A minibinder against a Psychroflexus sorting domain protein

The binder covered a surface built mainly of beta strands, where aromatic and aliphatic side chains lay among lysines and a glutamate, bordered by loops. This surface belonged to the secretion system C-terminal sorting domain-containing protein of a Psychroflexus bacterium. All structures and binding outcomes here were predicted by computation, and none was measured in an assay.

Target sequence: MTQVDVSTTLSNTTITSNAVGAIYQWLDCNNGNSDIAGETNNTYTATTNGSYAVRVTQNGCTGTSDCVEISTLGLTTNSFSNEIKIYPNPTNNSFEISFKNNQKELKINIYSSLGQLIKTRIFDNTDRILMNLNQPSGIYFVECINDKGNKSISKLIKK

Starting binder, 64 residues: DEEDAFDKNGLRIVPVKMKTVYDKNGKERFAVIFEVIDRKGKVYWRELYVFDDDNKALAVIVLQ

This is the structural model for those sequences.
């Protein structure tokens, strides 16, 4: 009987089973080790913080890994995002993007919920931008990118 | 042109899917999957943005 390697390697939010050429099933340790439907590759990338394991089957032998905690999702706030306020939201048409500190260079991109680029604008040496959204009611995404490449994304609701 | 949405590396985001996710406390959150694309539309990776109650992205999760 072949011993089954149940060890794993964690990199960022991706867990890799170290077993080679086995059958894999990823499990949710916070839900009674239930199968995560469709997750049968040798790697699993978490989209939700939690505890995960893998059931490994090889040559008729089955083993289950220890649970691996993923707690890094959503732990880091972008400091640039914390500098930014967009109001009013929802908006009837006009809105302001304000920054805690003066921004040497900004690119503002606005996207529709369907992926259409609505508007792109570049501004220099400002902490306040006034814009209009002459578009149908719906959800829009406002992306702000500073001169260092840091970005912030906000959901803007157009009435 | 310089006003296009692409960054210095020639990449931009495209929102492709809105979904509901649950945070570690079980709270429902609005989330959006963005594709990161070049000028030819080649997708390089995807990102999941999870939004707070103030409509600001809390986190960006890189997807493969």
């Amino acid at each position: 009987m072949t011993q089954v390697d149940v060890s794993t390697t964690l990199s960022n939010t991706t867990i890799t089973s170290n077993a080679v050429g086995a059958i894999y099933q990823w499990l949710d340790c916070n839900n009674g080790n239930s199968d995560i439907a469709g997750e049968t590759n040798n790697t699993y990338t978490a989209t939700t913080n939690g505890s995960y394991a893998v059931r490994v089957t090889q040559n008729g032998c089955t083993g289950t890994s220890d649970c691996v905690e993923i707690s890094t999702l959503g732990l880091t706030t972008n400091s640039f995002s914390n500098e930014i306020k967009i109001y009013p939201n929802p908006t009837n048409n006009s809105f302001e993007i304000s920054f805690k500190n003066n921004q040497k260079e900004l690119k503002i991109n606005i996207y529709s919920s369907l992926g259409q680029l609505i508007k792109t604008r570049i501004f220099d040496n400002t902490d306040r931008i006034l814009m209009n959204l002459n578009q149908p009611s719906g959800i829009y995404f406002v992306e702000c990118i500073n001169d260092k490449g840091n970005k912030s994304i906000s959901k803007l609701i157009k009435k | 042109d310089e006003e296009d949405a692409f960054d210095k590396n020639g990449l931009r985001i495209v929102p492709v899917k809105m979904k509901t996710v649950y945070d570690k406390n079980g709270k429902e959150r609005f989330a959006v999957i963005f594709e990161v694309i070049d000028r030819k539309g080649k997708v390089y990776w995807r990102e999941l943005y999870v939004f707070d109650d103030d409509n600001k992205a809390l986190a960006v999760i890189v997807l493969q």

Initially, binder Pro15, Phe30, Val32, Phe34 and Phe51 gathered around target Phe141, while Ile13 and Tyr49 lay against target Ile153. Binder loops made backbone hydrogen bonds to target Lys107, Ile153 and Lys155. Each variant was made from the template, meaning the best design up to that point.

1. Glu2 to Asp was predicted to be neutral, and the template stayed. Although the pose shifted, neither acid held a steady target contact from this loop position, which may explain why its length mattered little.

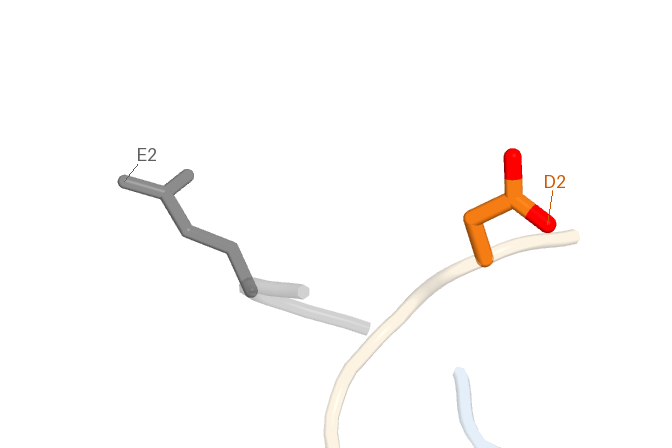
Glu2 to Asp, with the old binder laid onto the new pose, the old side chain gray and the new orange; target residues, blue in close-ups, are too distant to appear here. Dashes in these pictures mark polar contacts in a single prediction; only those that persist from model to model count as bonds in the text.

2. With Leu58 to Ile, predicted affinity rose, and this variant became the template. In the binder's fourth strand, leucine had only grazed target Thr77, whereas isoleucine formed a backbone-to-backbone hydrogen bond with target Thr76. Beta-branched residues favor extended conformations, so isoleucine may have positioned the main chain for pairing.

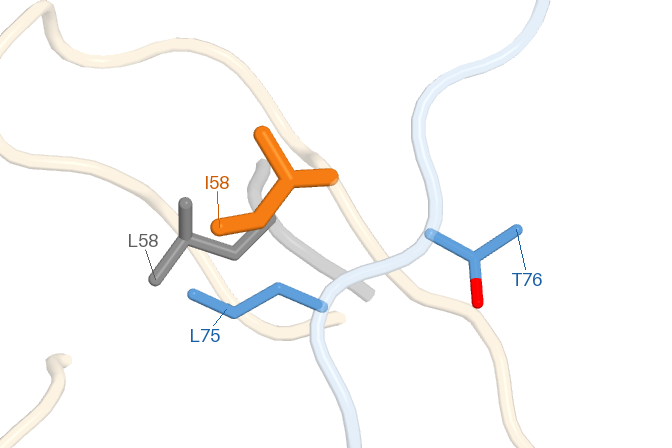
Leu58 to Ile, with target Leu75 and Thr76.

3. Gln64 to Asn scored level with the template and was not kept. The binder's last residue went from having no stable contact to brushing target Asn12, and binder Asp4 settled against target Thr120, apparently with little benefit.

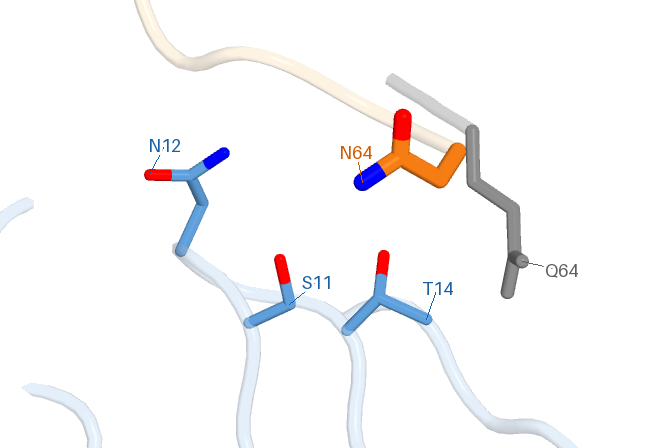
Gln64 to Asn, with target Ser11, Asn12 and Thr14.

4. Ile13 to Tyr with Pro15 to Met made the modelled interaction much weaker. In the first strand, position 13 kept target Glu143 but exchanged Tyr111 for Lys151 and Ile153. Position 15 also left target Tyr111, keeping Gly115 and Phe141 and adding Ser113 and Leu114. Losing the cover over that tyrosine ring was a plausible cost, though the pair could not show which substitution mattered more.

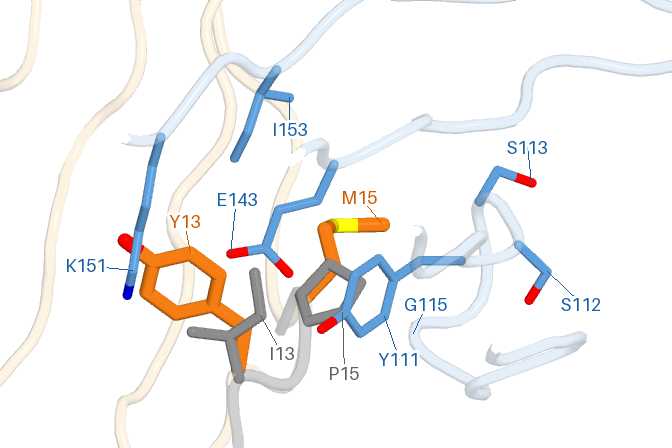
Ile13 to Tyr and Pro15 to Met, with target residues including Tyr111, Gly115 and Glu143.

5. Arg12 to Met, Ile13 to Pro and Gln64 to Asn together scored below the template. Met12 rested on target Tyr111, which arginine had only skimmed. Pro13 stayed against target Glu143 but traded packing on Tyr111 for a backbone hydrogen bond, and Asn64 grazed target Thr14. Since Asn64 alone had been neutral, suspicion fell on the first-strand pair.

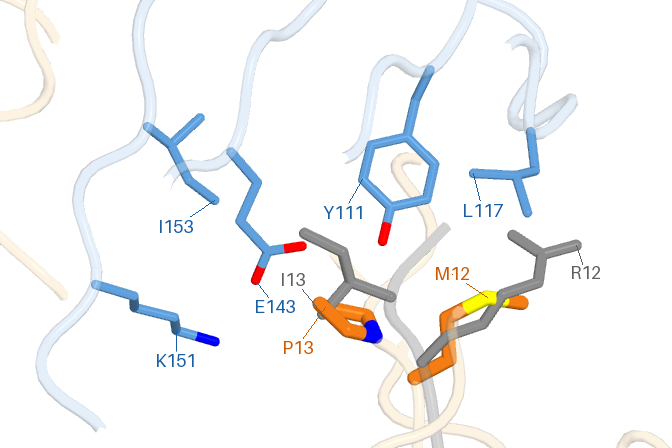
Arg12 to Met and Ile13 to Pro, with target residues including Tyr111, Leu117 and Glu143.

6. Met18 to Leu was predicted to be tolerated, without displacing the template. The shorter side chain in the first strand loosened its contact with target Ser113, while binder Asp4 gained one with target Thr120. Close packing on that serine seemed dispensable.

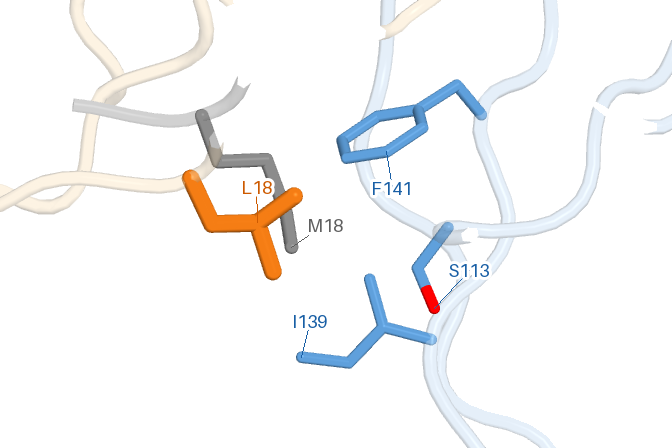
Met18 to Leu, with target Ser113, Ile139 and Phe141.

7. Predicted affinity fell with Pro15 to Leu. Proline had touched target Tyr111, Gly115 and Phe141, but leucine retained only Phe141. Binder Ala57 also stopped packing against target Ile153, although Glu47 gained a salt bridge to target Lys151. Like methionine earlier, leucine lost Tyr111, suggesting that the compact ring fitted this spot better than larger hydrophobic chains.

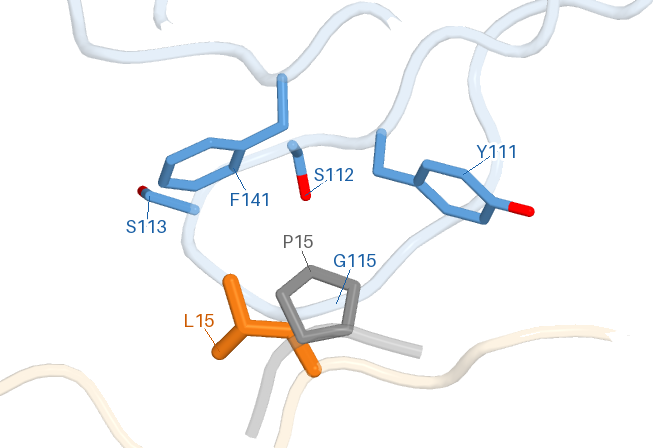
Pro15 to Leu, with target residues including Tyr111, Gly115 and Phe141.

8. Arg12 to Met plus Tyr49 to Phe was predicted to be strongly deleterious. Met12 again lay more fully on target Tyr111, and Phe49, in the third strand, met target Ile153 as tyrosine had. These contacts did not explain the loss. Chemically, the pair removed a positive charge and a hydroxyl, and either might have mattered.

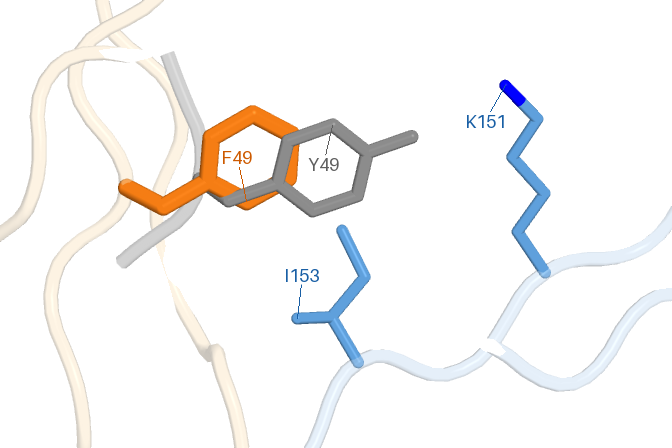
Tyr49 to Phe, with target Lys151 and Ile153.

9. Ile13 to Pro, Lys56 to Gln and Val62 to Thr made the modelled interaction stronger, and all three entered the template. Pro13 kept the packing against target Tyr111 and Glu143 and added Ile153. Gln56 gave up lysine's hydrogen bonds to the backbone of target Ser81 and Ile84, while Thr62 came lightly against target Asn12. Elsewhere, binder Arg12, Met18 and Asn55 engaged target Tyr111, Phe141 and Asn89, respectively, and Ala57 lost its hold on target Ile153. Pro13 had also appeared in a losing variant, so its value may have depended on its partners.

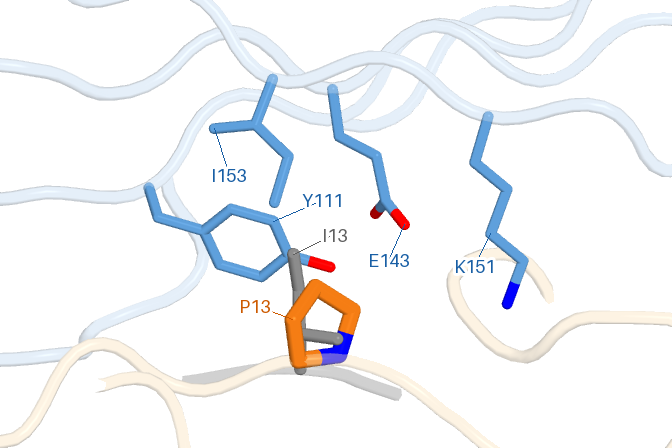
Ile13 to Pro, with target Tyr111, Glu143, Lys151 and Ile153.

10. Phe6 to Asn was predicted to be damaging. Binder positions 4 and 6 lost their backbone hydrogen bonds to target Lys107, and Ala5 let go of target Asn109 and Leu117, although Pro15 gained target Ser113. Phenylalanine had bonded through its main chain, so its ring may have served to shape the loop.

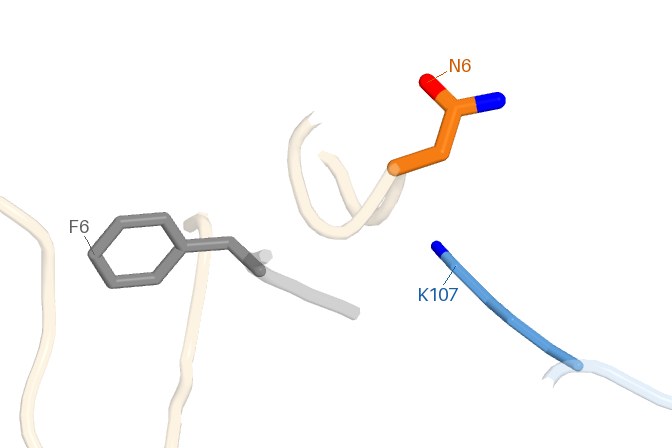
Phe6 to Asn, with target Lys107 and the old binder laid onto the new pose.

11. Tyr22 to Met left predicted affinity about the same and was not carried forward. Both side chains made only glancing contact with target Thr47, consistent with a peripheral role for this first-strand position.

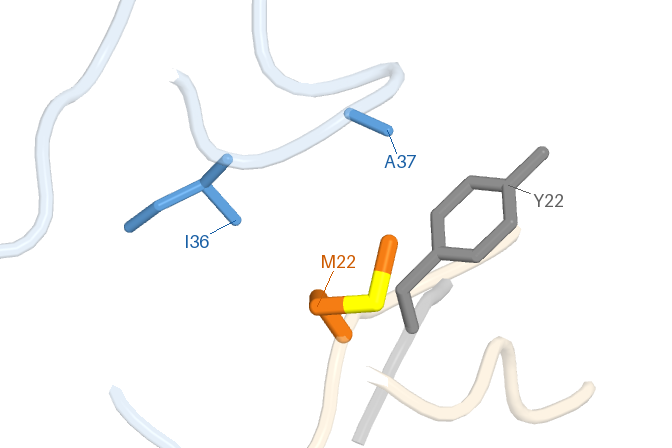
Tyr22 to Met, with target Ile36 and Ala37.

12. Arg12 to Ile, Pro13 to Ala and Tyr49 to Gln scored far below the template. Ile12 and Gln49 still met target Tyr111 and Ile153, respectively, but Ala13 replaced all of proline's packing with a backbone hydrogen bond to Tyr111. The pose shifted, and binder Asn55 lost target Asn89. New contacts from binder Glu3, Ala5 and Ala57 apparently could not compensate.

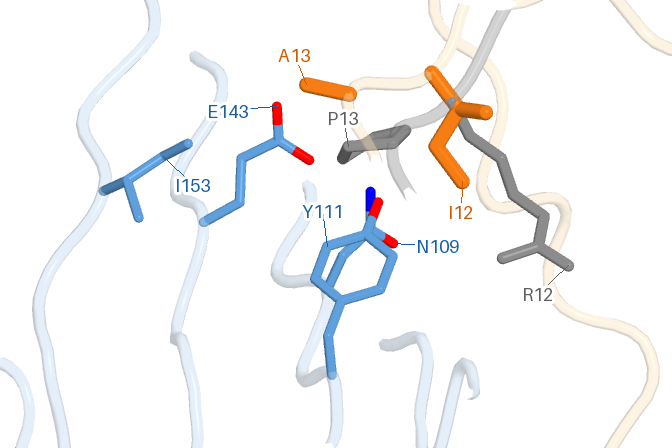
Arg12 to Ile and Pro13 to Ala, with target Asn109, Tyr111, Glu143 and Ile153.

13. With Asp4 to Trp and Asp7 to Trp, predicted affinity fell sharply. Trp7 found target Tyr111, where aspartate had no steady partner, but Trp4 lost the backbone bond to target Lys107. Binder Ala5 released target Asn109 and Leu117, and Phe30 left target Ile139. Bulky rings may have distorted the loop, and removing acids near a target lysine may have added to the cost.

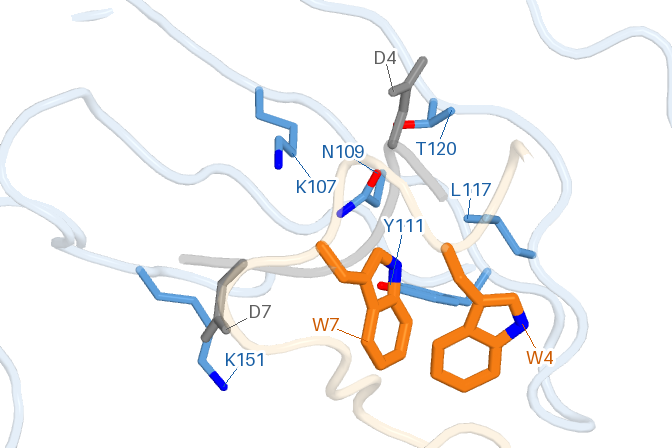
Asp4 to Trp and Asp7 to Trp, with target residues including Lys107, Asn109 and Tyr111.

14. Ala5 to Trp, Ala57 to Ser and Ala59 to Thr weakened the modelled interaction. Trp5 spread over target Lys107, Asn109 and Ile145, giving up alanine's backbone bond to Asn109 and its contact with Leu117. Ser57 hydrogen-bonded to target Ser81 and Ile153, and Thr59 met target Leu75. However, binder Asp4 and Phe6 lost their bonds to Lys107, and Arg12 left target Tyr111. These losses seemingly outweighed the added contacts.

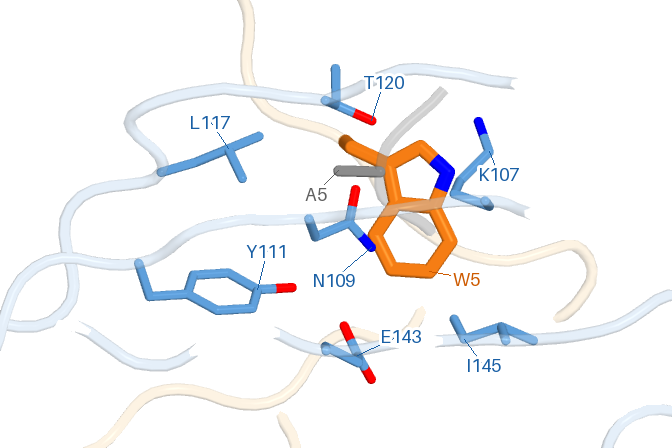
Ala5 to Trp, with target residues including Lys107, Asn109, Leu117 and Ile145.

15. Asp1 to Thr, Pro13 to Ser and Asn55 to Glu were jointly predicted to be deleterious. Thr1 brushed target Leu117 and Thr120. Ser13 replaced proline's packing with hydrogen bonds to target Tyr111, Glu143 and Lys151, while Glu55 formed a salt bridge with target Lys155 but lost Asn89. Polar groups must shed water to pair, so the new bonds may not have repaid the lost packing.

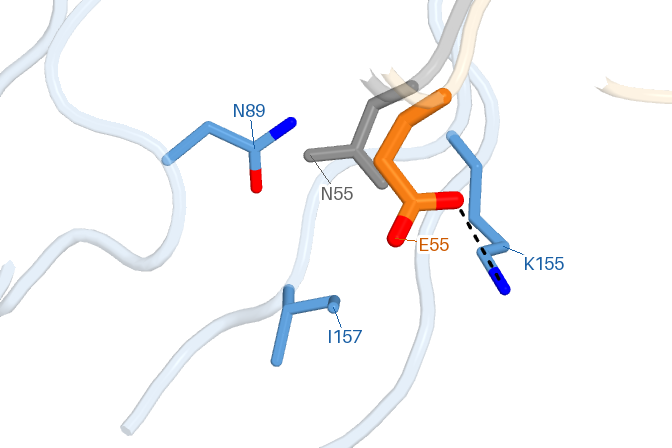
Asn55 to Glu, with target Asn89, Lys155 and Ile157.

16. Asp1 to Ser with Tyr22 to Lys was predicted to be advantageous and became the template. Ser1 picked up a faint contact with target Leu117, and Lys22 skimmed target Thr48 as well as Thr47. Such light contacts did not account for the gain, though the binder's more positive charge might have contributed.

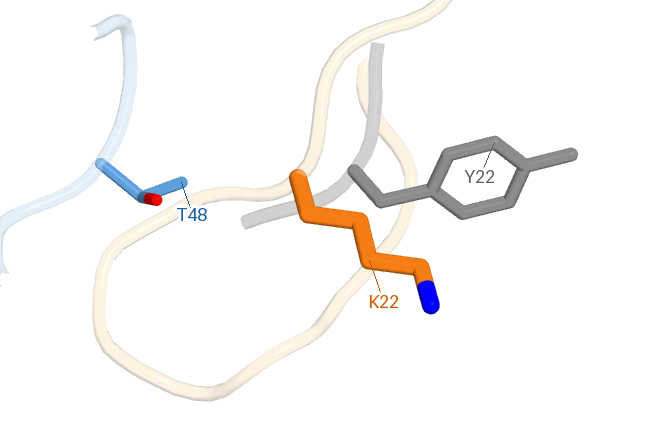
Tyr22 to Lys, with target Thr48.

17. Phe6 to Gln, Val32 to Trp and Asn55 to Glu were predicted to be severely damaging. In the template, these positions had engaged target Lys107, Phe141 and the patch around Lys155, respectively. The variant could not be placed reliably on the target, so crowding by tryptophan in the second strand remained only a guess.

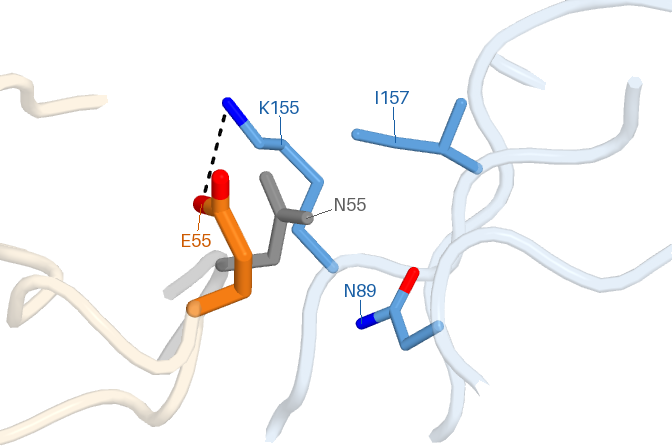
Asn55 to Glu, with target Asn89, Lys155 and Ile157.

Variant 16 was the best overall, with predicted affinity far above that of the starting binder. It carried Asp1 to Ser, Ile13 to Pro, Tyr22 to Lys, Lys56 to Gln, Leu58 to Ile and Val62 to Thr.

Final binder: SEEDAFDKNGLRPVPVKMKTVKDKNGKERFAVIFEVIDRKGKVYWRELYVFDDDNQAIAVITLQ

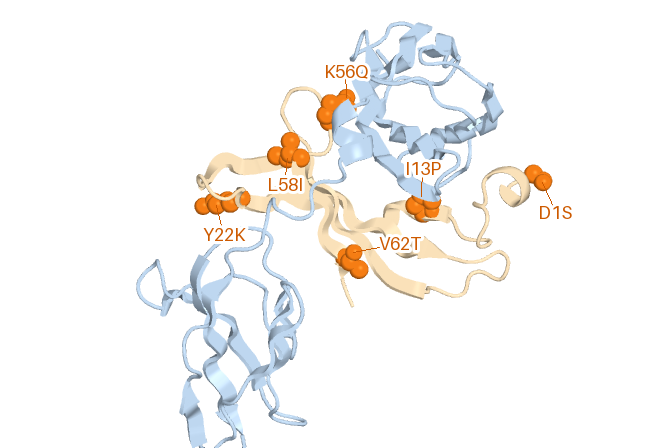
The final complex, with the target pale blue, the binder pale orange and side chains that differ from the start as orange spheres.

The predictions favored a largely hydrophobic binder face over target Tyr111, Phe141 and Ile153. It comprised compact prolines at 13 and 15, valine at 32, and aromatics at 30, 34, 49 and 51, although the case for 30, 34 and 51 rested on contacts alone. Around it, they favored hydrogen-bond anchors: the backbone of binder Asp4, Ala5 and Phe6 at target Lys107 and Asn109, a neutral Asn55 at target Asn89 and Lys155, and a beta-branched Ile58 at target Thr76. Only Ile58 was shown to be beneficial on its own in the models.

The predictions disfavored larger side chains at binder position 15, polar replacements for Phe6, and combinations that put tryptophan in the N-terminal loop. Every variant that replaced Arg12, Tyr49 or Asn55 also scored lower, though always alongside other substitutions, so keeping them was the cautious choice. Extra contacts generally did not pay when they came at the expense of central packing or the N-terminal backbone bonds.